Client: My target is a membrane lipoprotein from Actinomycetes. The site is mostly strands, with nearby loops and a short helical stretch, and the design is a 67-residue minibinder.

Target: MTRSRSTAIVALTALLALAGCAGRAGAGEAATRDEIARWSEPAGIAPELVHVTTVDGFDLATQSVGVSGGDGMAAAWVGTGTGGVGTVLLRADRYPDASAVPCADLPDSSEPVLRCSLTRGDVHVVLEGEGVEAAVLRAAADAVRVPGADELAHLFSEVQVAGPPVERGDLPPHGDGAPGDAPGAGG

Starting binder: MAKINIYRYDGSKAEIELKEENLEDITKEDILKILEEYGIKDVVVVFYKYYDKDGNLVIPIFHFPKN

Computed backbone of the complex, before any changes:
Amino acid sequence: MTRSRSTAIVALTALLALAGCAGRAGAGEAATRDEIARWSEPAGIAPELVHVTTVDGFDLATQSVGVSGGDGMAAAWVGTGTGGVGTVLLRADRYPDASAVPCADLPDSSEPVLRCSLTRGDVHVVLEGEGVEAAVLRAAADAVRVPGADELAHLFSEVQVAGPPVERGDLPPHGDGAPGDAPGAGG
Amino acid sequence: MAKINIYRYDGSKAEIELKEENLEDITKEDILKILEEYGIKDVVVVFYKYYDKDGNLVIPIFHFPKN
Repeated sequence: MTRSRSTAIVALTALLALAGCAGRAGAGEAATRDEIARWSEPAGIAPELVHVTTVDGFDLATQSVGVSGGDGMAAAWVGTGTGGVGTVLLRADRYPDASAVPCADLPDSSEPVLRCSLTRGDVHVVLEGEGVEAAVLRAAADAVRVPGADELAHLFSEVQVAGPPVERGDLPPHGDGAPGDAPGAGG
Repeated sequence: MAKINIYRYDGSKAEIELKEENLEDITKEDILKILEEYGIKDVVVVFYKYYDKDGNLVIPIFHFPKN
């Protein structure tokens, strides 16, 4: 058992903690929660659930981005032939998917559709690859991150506002104590 | 009305208006028939969007890989 892990691991447990923090801080350009919320909340997506990945040779399908599973997020990356053909679908949610193996444990396979999961803090991410090799899906999992501020306009460029026709009701809801004059406030 | 978004192997994109009323029930076979009716070939991916009964946006995706 001469794996290189045997030397680095024991002496560098502190690196694990630092790597965790550095991973977040090392992203450097990750957008703040407030920056993300400006884009995600009109779309019905919780800011903490906004995640992206990178798939070599694939492009984000901006028209695929939208709310999923209540206030989570879905997005797809599409390869059309020049760098490979297939899709990778990302879903970020508050709940784990027990049917998906961890991406780190995803075996090589010739199956046409592959699925795996990972976590980023309290966020559960499921990746589903169609027409892609397991190595592509594992690399996509490693690349899952919070988008940078420079990515937000593109990411949300075609997302429909989930939005809130709060004015759709001709009758305002309850006034709090002093609605001025609400004689018809039987409701 | 939903629009289907069509990606082709040459990198081009197209959109077609869906006439279907039950967007949650559209199958890959239905999409194939629509593509044939419009004479659209070399399709890699098709997807569209709709709102479900709870107001959530749903995005079905269909793949058409070359063999």

Consultant: Every structure and change in binding here is computed, with no measurement to confirm it.

Client: Binder Tyr9, in a loop, rests on target Val85, and binder His63, on a strand, hydrogen-bonds to target Thr87 and Glu130. Does swapping Tyr9 to Lys and His63 to Phe raise, lower or preserve binding?

Consultant: It is predicted to preserve it, so the start remains the running best. The pose shifts, Lys9 only grazes target Thr80, and Phe63 lies against target Val85, Gly86, Glu130 and Gly131. New packing may offset the lost hydrogen bonds, but the swaps cannot be judged separately.

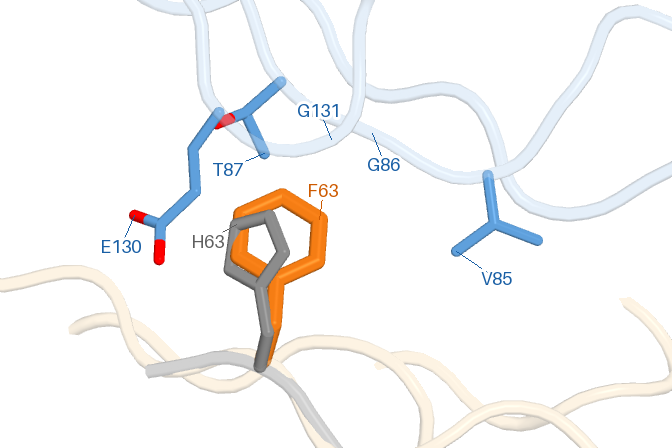
Binder His63 to Phe, with the old side chain gray, the new one orange, and target residues including Val85, Thr87 and Glu130 blue. The close-ups each come from a single predicted structure, whose polar contacts are dashed; some don't hold up in repeat predictions, and the text doesn't count them.

Client: On the binder's strands, Glu15 hydrogen-bonds to target Gln63, and Tyr51 brushes target Gln160 and Val161. Does Glu15 to Asp with Tyr51 to Arg reduce the hold on the target?

Consultant: Yes, the predicted hold is reduced, and no reliable pose emerges. Aspartate may be too short for the bond, or arginine a poor substitute for the ring.

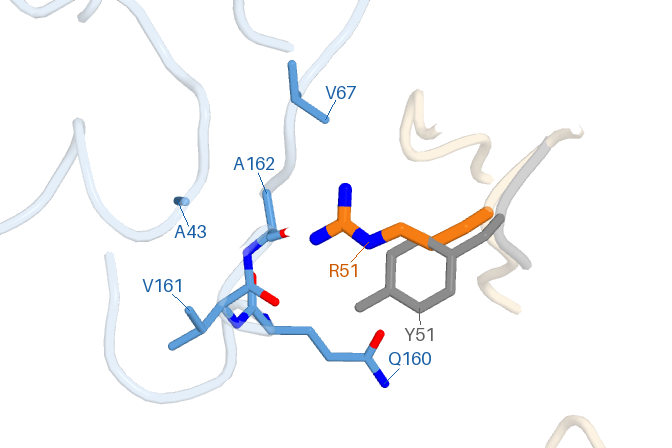
Binder Tyr51 to Arg, overlaid on the earlier pose beside target Val67, Gln160 and Val161.

Client: Binder Ile59 sits in a loop against target Ser64. What's the verdict on Ile59 to His?

Consultant: Unfavourable, with weaker binding expected. The variant cannot be placed with confidence. Perhaps a polar ring fits poorly where a branched aliphatic side chain sits.

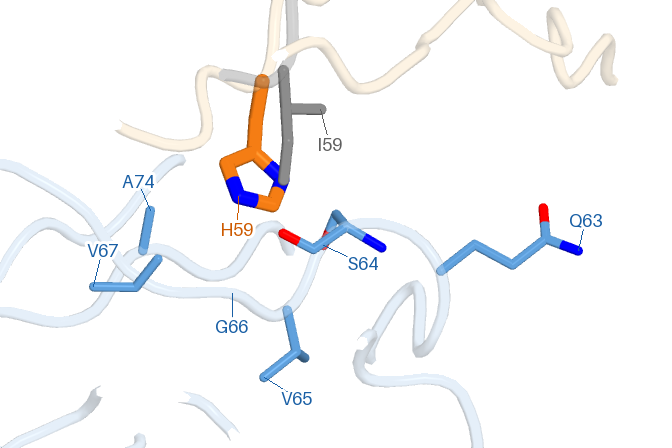
Binder Ile59 to His, with target Gln63, Ser64 and Val65.

Client: On the binder's first strand, Asn5 hydrogen-bonds to target Gln63, and Tyr7 leans on target Val78 and Thr80. Before I order Asn5 to Glu with Tyr7 to Gly, does it hurt binding?

Consultant: Yes, predicted binding suffers, and the pose is uncertain. Glycine removes the ring's packing surface and tends to loosen strands, though the new charge at position 5 could also matter.

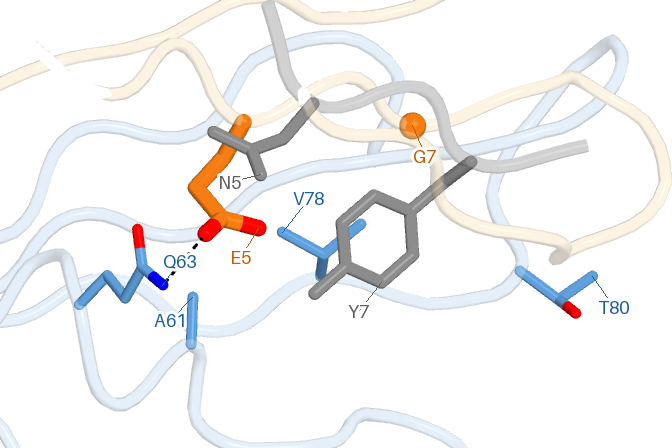
Binder Tyr7 to Gly and Asn5 to Glu, with target Ala61, Gln63, Val78 and Thr80.

Client: Binder Val44, on a strand, touches target Thr80. The binder's loop residue Lys49 lies against target Gln63 and hydrogen-bonds to the target backbone there and at Glu158. With Val44 to Pro and Lys49 to Leu, is binding tighter or looser than in the running best?

Consultant: Looser, by prediction, with no dependable pose. Proline can disrupt a strand, and leucine's side chain cannot hydrogen-bond, so either may be responsible.

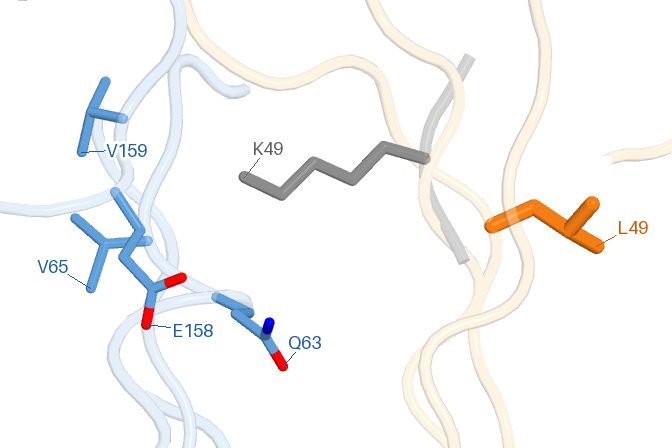
Binder Lys49 to Leu, overlaid on the earlier pose beside target Gln63, Val65 and Glu158.

Client: Is the binder improved by Tyr7 to Leu with Lys49 to Ser? That replaces the ring on target Val78 and Thr80, and the amine bonded to the target backbone.

Consultant: It appears not; modelled binding worsens, and the placement is unresolved. Leucine may cover less surface, and serine probably lacks lysine's reach. The start is still the running best.

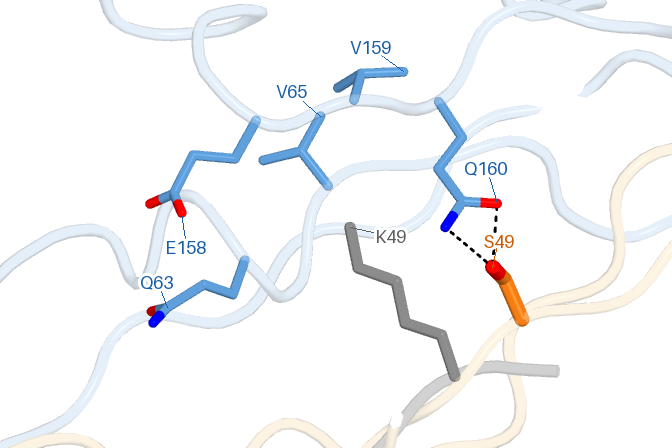
Binder Lys49 to Ser, with target Gln63, Val65 and Glu158.

Client: Binder Lys33, in a helix, has no lasting target contact, while binder His63 bonds to target Thr87 and Glu130. Does Lys33 to Glu with His63 to Gln raise, lower or preserve binding?

Consultant: It raises predicted binding, and this variant becomes the running best. In a shifted pose, binder Gln63 hydrogen-bonds to target Thr87 and the backbone of target Glu130, while binder Lys49 stops packing against the target's own Gln63. A flexible amide may suit this polar patch, although neither swap is tried alone.

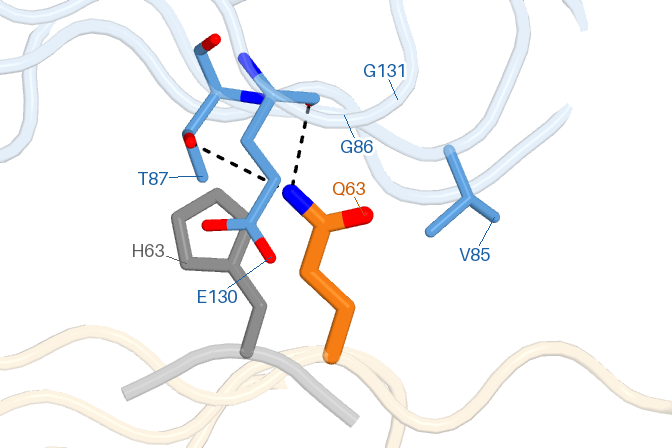
Binder His63 to Gln, with target Val85, Thr87 and Glu130.

Client: With binder Gln63 now bonded to target Thr87 and Glu130, does Gln63 to Tyr weaken the hold?

Consultant: Yes, the computed hold weakens, and there is no trustworthy pose. Tyrosine probably cannot reproduce the amide's bonding geometry. A ring alone is an unlikely explanation, since histidine and phenylalanine both find a pose here.

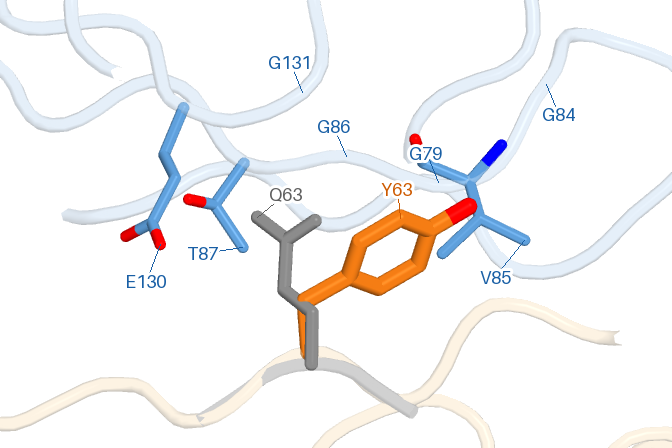
Binder Gln63 to Tyr, overlaid on the earlier pose beside target Val85, Thr87 and Glu130.

Client: What's the verdict on Ile59 to Tyr, at the binder loop position touching target Ser64?

Consultant: Unfavourable: predicted binding falls, with no convincing placement. Together with the histidine result, this suggests the spot accommodates rings poorly.

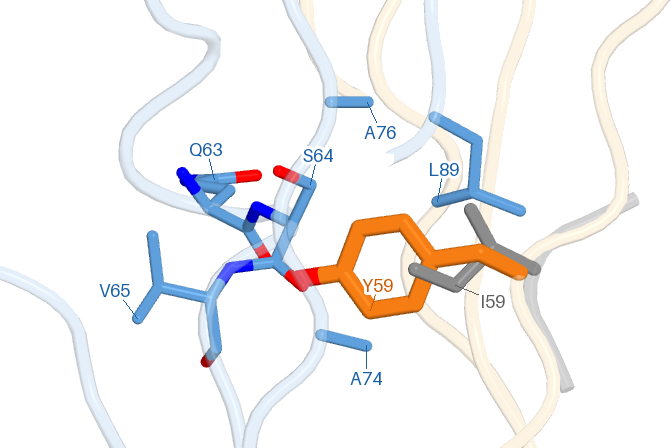
Binder Ile59 to Tyr, overlaid on the earlier pose beside target Ser64, Ala74 and Leu89.

Client: Binder Val44 now touches target Thr80 and Val85. Before Val44 to Ala goes on the order sheet, does it hurt binding?

Consultant: No, it is predicted to help greatly, and it joins the running best. Ala44 touches the same residues, so the contacts don't explain the gain. Possibly a smaller side chain lets the strand settle more comfortably against that target loop.

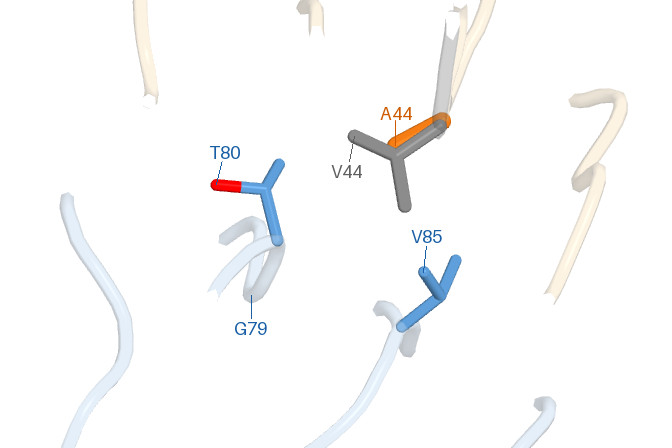
Binder Val44 to Ala, with target Gly79, Thr80 and Val85.

Client: Binder Lys49 now hydrogen-bonds to the target backbone at Gln63 and Val65. Does the Lys49 to Asn variant bind more tightly or more loosely than the running best?

Consultant: More loosely, as modelled. Asn49 keeps the bond to target Gln63 but loses Val65, and the pose shifts. Binder Tyr51 loses its bond to the backbone of target Val67 and meets target Ala162, while binder Leu57 leaves target Ser68. Lysine's length may help keep this whole region aligned.

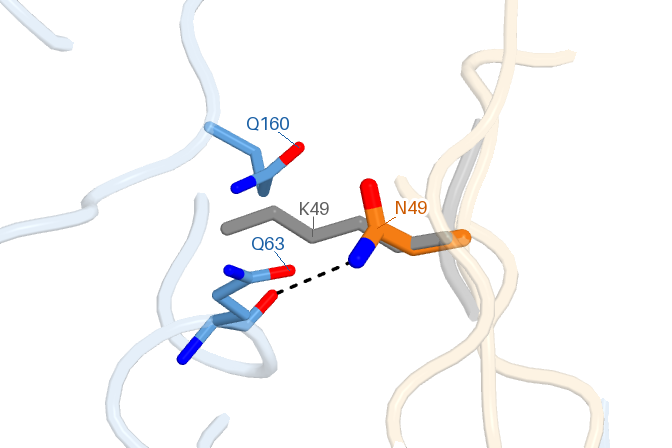
Binder Lys49 to Asn, with target Gln63 and Gln160.

Client: Binder Tyr9 rests on target Val85. Is the design improved by Tyr9 to Leu?

Consultant: It appears not; predicted binding worsens. Leu9 only skims target Thr80, Gly81 and Val85, so the broad ring probably reaches this loop better. Lysine also makes little contact here, and its partner swap may mask a cost.

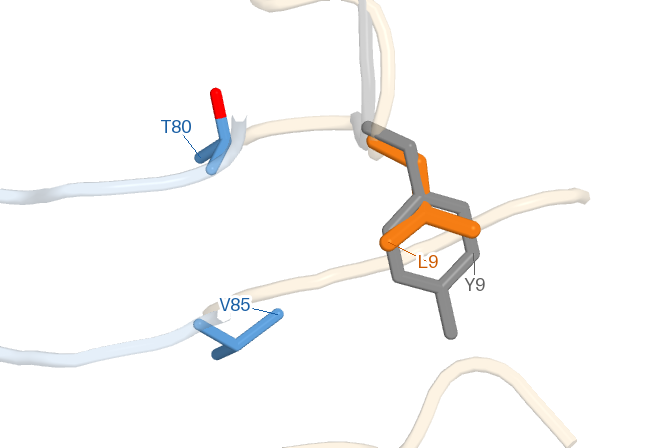
Binder Tyr9 to Leu, with target Thr80 and Val85.

Client: Binder Tyr51 lies against target Val67 and hydrogen-bonds to its backbone. Does Tyr51 to Phe raise, lower or preserve binding?

Consultant: It lowers computed binding. Phe51 still touches target Val67, but the bond is gone, the pose moves, and binder Leu57 loses target Ser68. Only the hydroxyl is removed, which suggests that its bond anchors this strand.

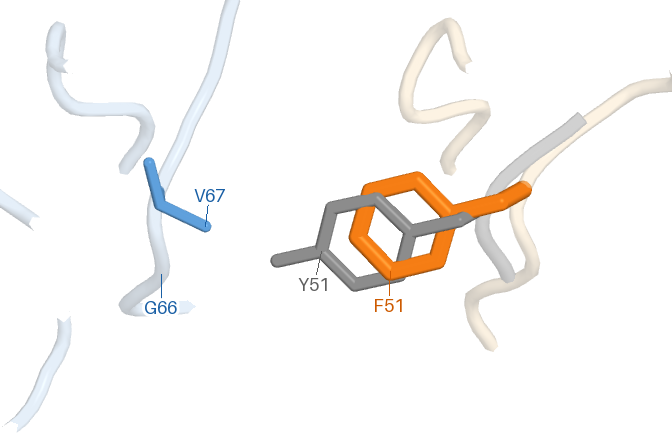
Binder Tyr51 to Phe, with target Gly66 and Val67.

Client: On the binder's strands, Lys13 has no consistent target contact, and Ile61 touches target Thr87. Does Lys13 to Arg with Ile61 to Phe reduce the hold?

Consultant: No, the predicted hold becomes firmer, and both swaps enter the running best. Arg13 lies against target Gln63 and forms a salt bridge with target Glu158. Phe61 spreads over target Ala76, Thr87 and Leu89. Binder Gln63 gains packing against target Thr87 but loses its bond to the backbone of target Glu130. The charge pairing, the wider nonpolar coverage or both could account for the gain.

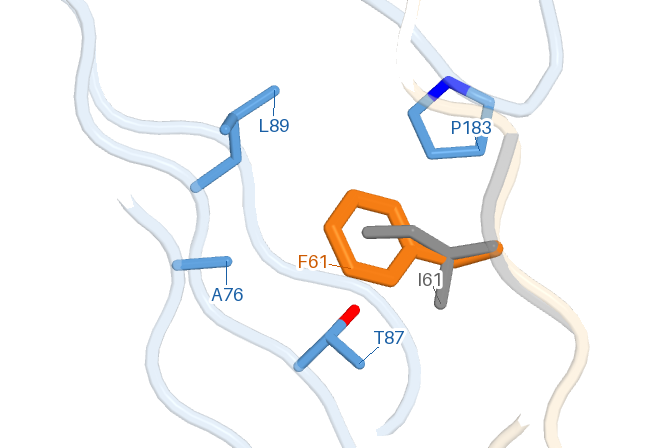
Binder Ile61 to Phe, with target Ala76, Thr87 and Leu89.

Client: Binder Glu24 is in a loop with no regular target contact. What's the verdict on Glu24 to Pro?

Consultant: Neutral, with predicted binding about the same, so the swap is not carried forward. Pro24 also stays off the interface, and the loop presumably tolerates its rigidity.

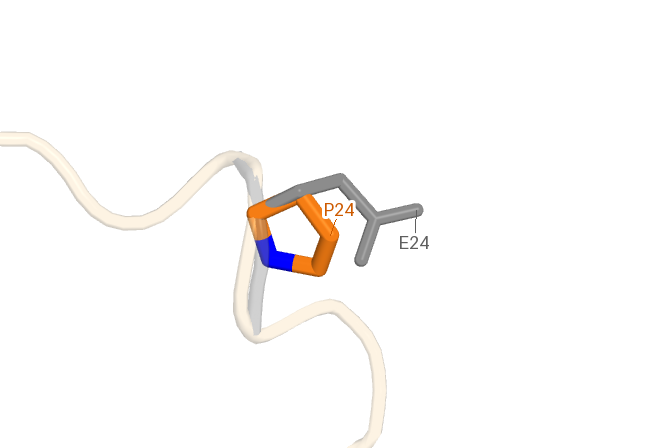
Binder Glu24 to Pro, with no target residue near enough to draw.

Client: Binder Lys49 bonds to the target backbone at Gln63 and Val65, while binder Asp54, in a loop, makes no stable target contact. Before I order Lys49 to Ala with Asp54 to Arg, does it hurt binding?

Consultant: Yes, binding is expected to suffer, so the running best stands. Ala49 trades those bonds for a contact with target Gln160, and Arg54 finds no steady partner.

Elsewhere, binder Tyr9 loses its backbone bond to target Thr80, binder Leu57 moves from target Ser68 to Gln160, and binder Tyr51 picks up target Ala162. Binder Gln63 exchanges packing against target Thr87 for a bond to the backbone of target Glu130. Losing lysine is the likelier cause, given the asparagine result, but this pair does not isolate it.

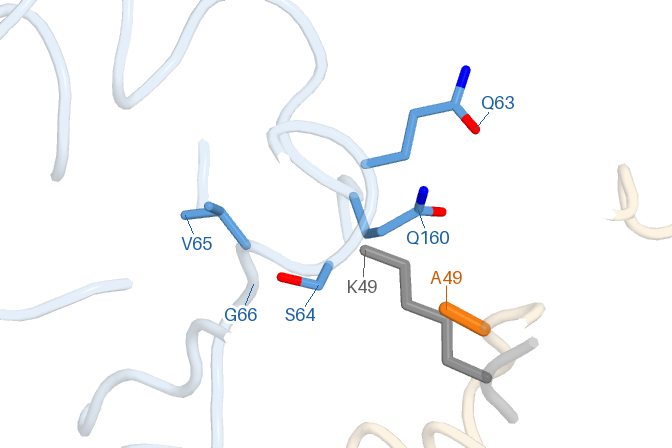
Binder Lys49 to Ala, with target Gln63, Val65 and Gln160.

Client: Which design is best overall?

Consultant: The one carrying Lys13 to Arg, Lys33 to Glu, Val44 to Ala, Ile61 to Phe and His63 to Gln. It is predicted to bind far better than the start, and its interface is modelled with confidence.

Final binder: MAKINIYRYDGSRAEIELKEENLEDITKEDILEILEEYGIKDVAVVFYKYYDKDGNLVIPFFQFPKN

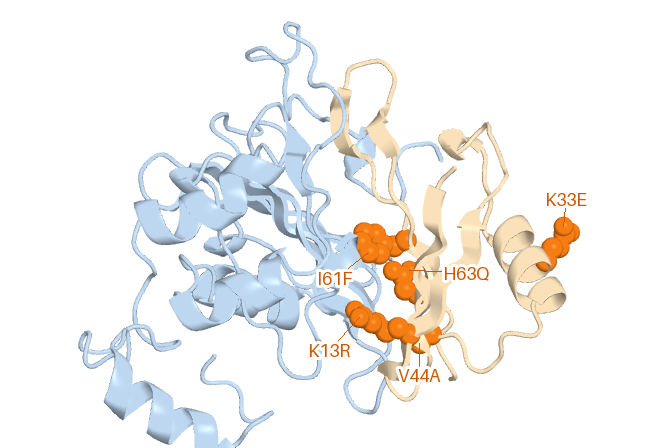
The whole final complex, with the target pale blue, the binder pale orange, and side chains that differ from the start as orange spheres.

Client: What does this target want from a binder?

Consultant: The predictions favour nonpolar cover over its strands and adjoining loops, sized to each spot. Small alanine at binder position 44, against target Thr80 and Val85, gives the clearest gain. Binder Phe61 covers target Ala76, Thr87 and Leu89, though it shares credit with binder Arg13, which pairs with target Glu158. Binder Tyr7, Val45 and Phe47 together cover the surface around target Ala61, Gln63 and Val78, but none is tested alone.

They also favour well-placed hydrogen bonds: a long lysine at binder position 49 reaching the target backbone, a tyrosine hydroxyl at 51 for the backbone of target Val67, and probably glutamine at 63 for target Thr87. Binder position 9 does best keeping its ring on target Val85.

On the binder, the predictions argue against shortening Lys49, removing the hydroxyl of Tyr51, and placing leucine at 9, histidine or tyrosine at 59, or tyrosine at 63. Glycine or proline in the contacting strands also looks risky, though that evidence comes only from paired swaps.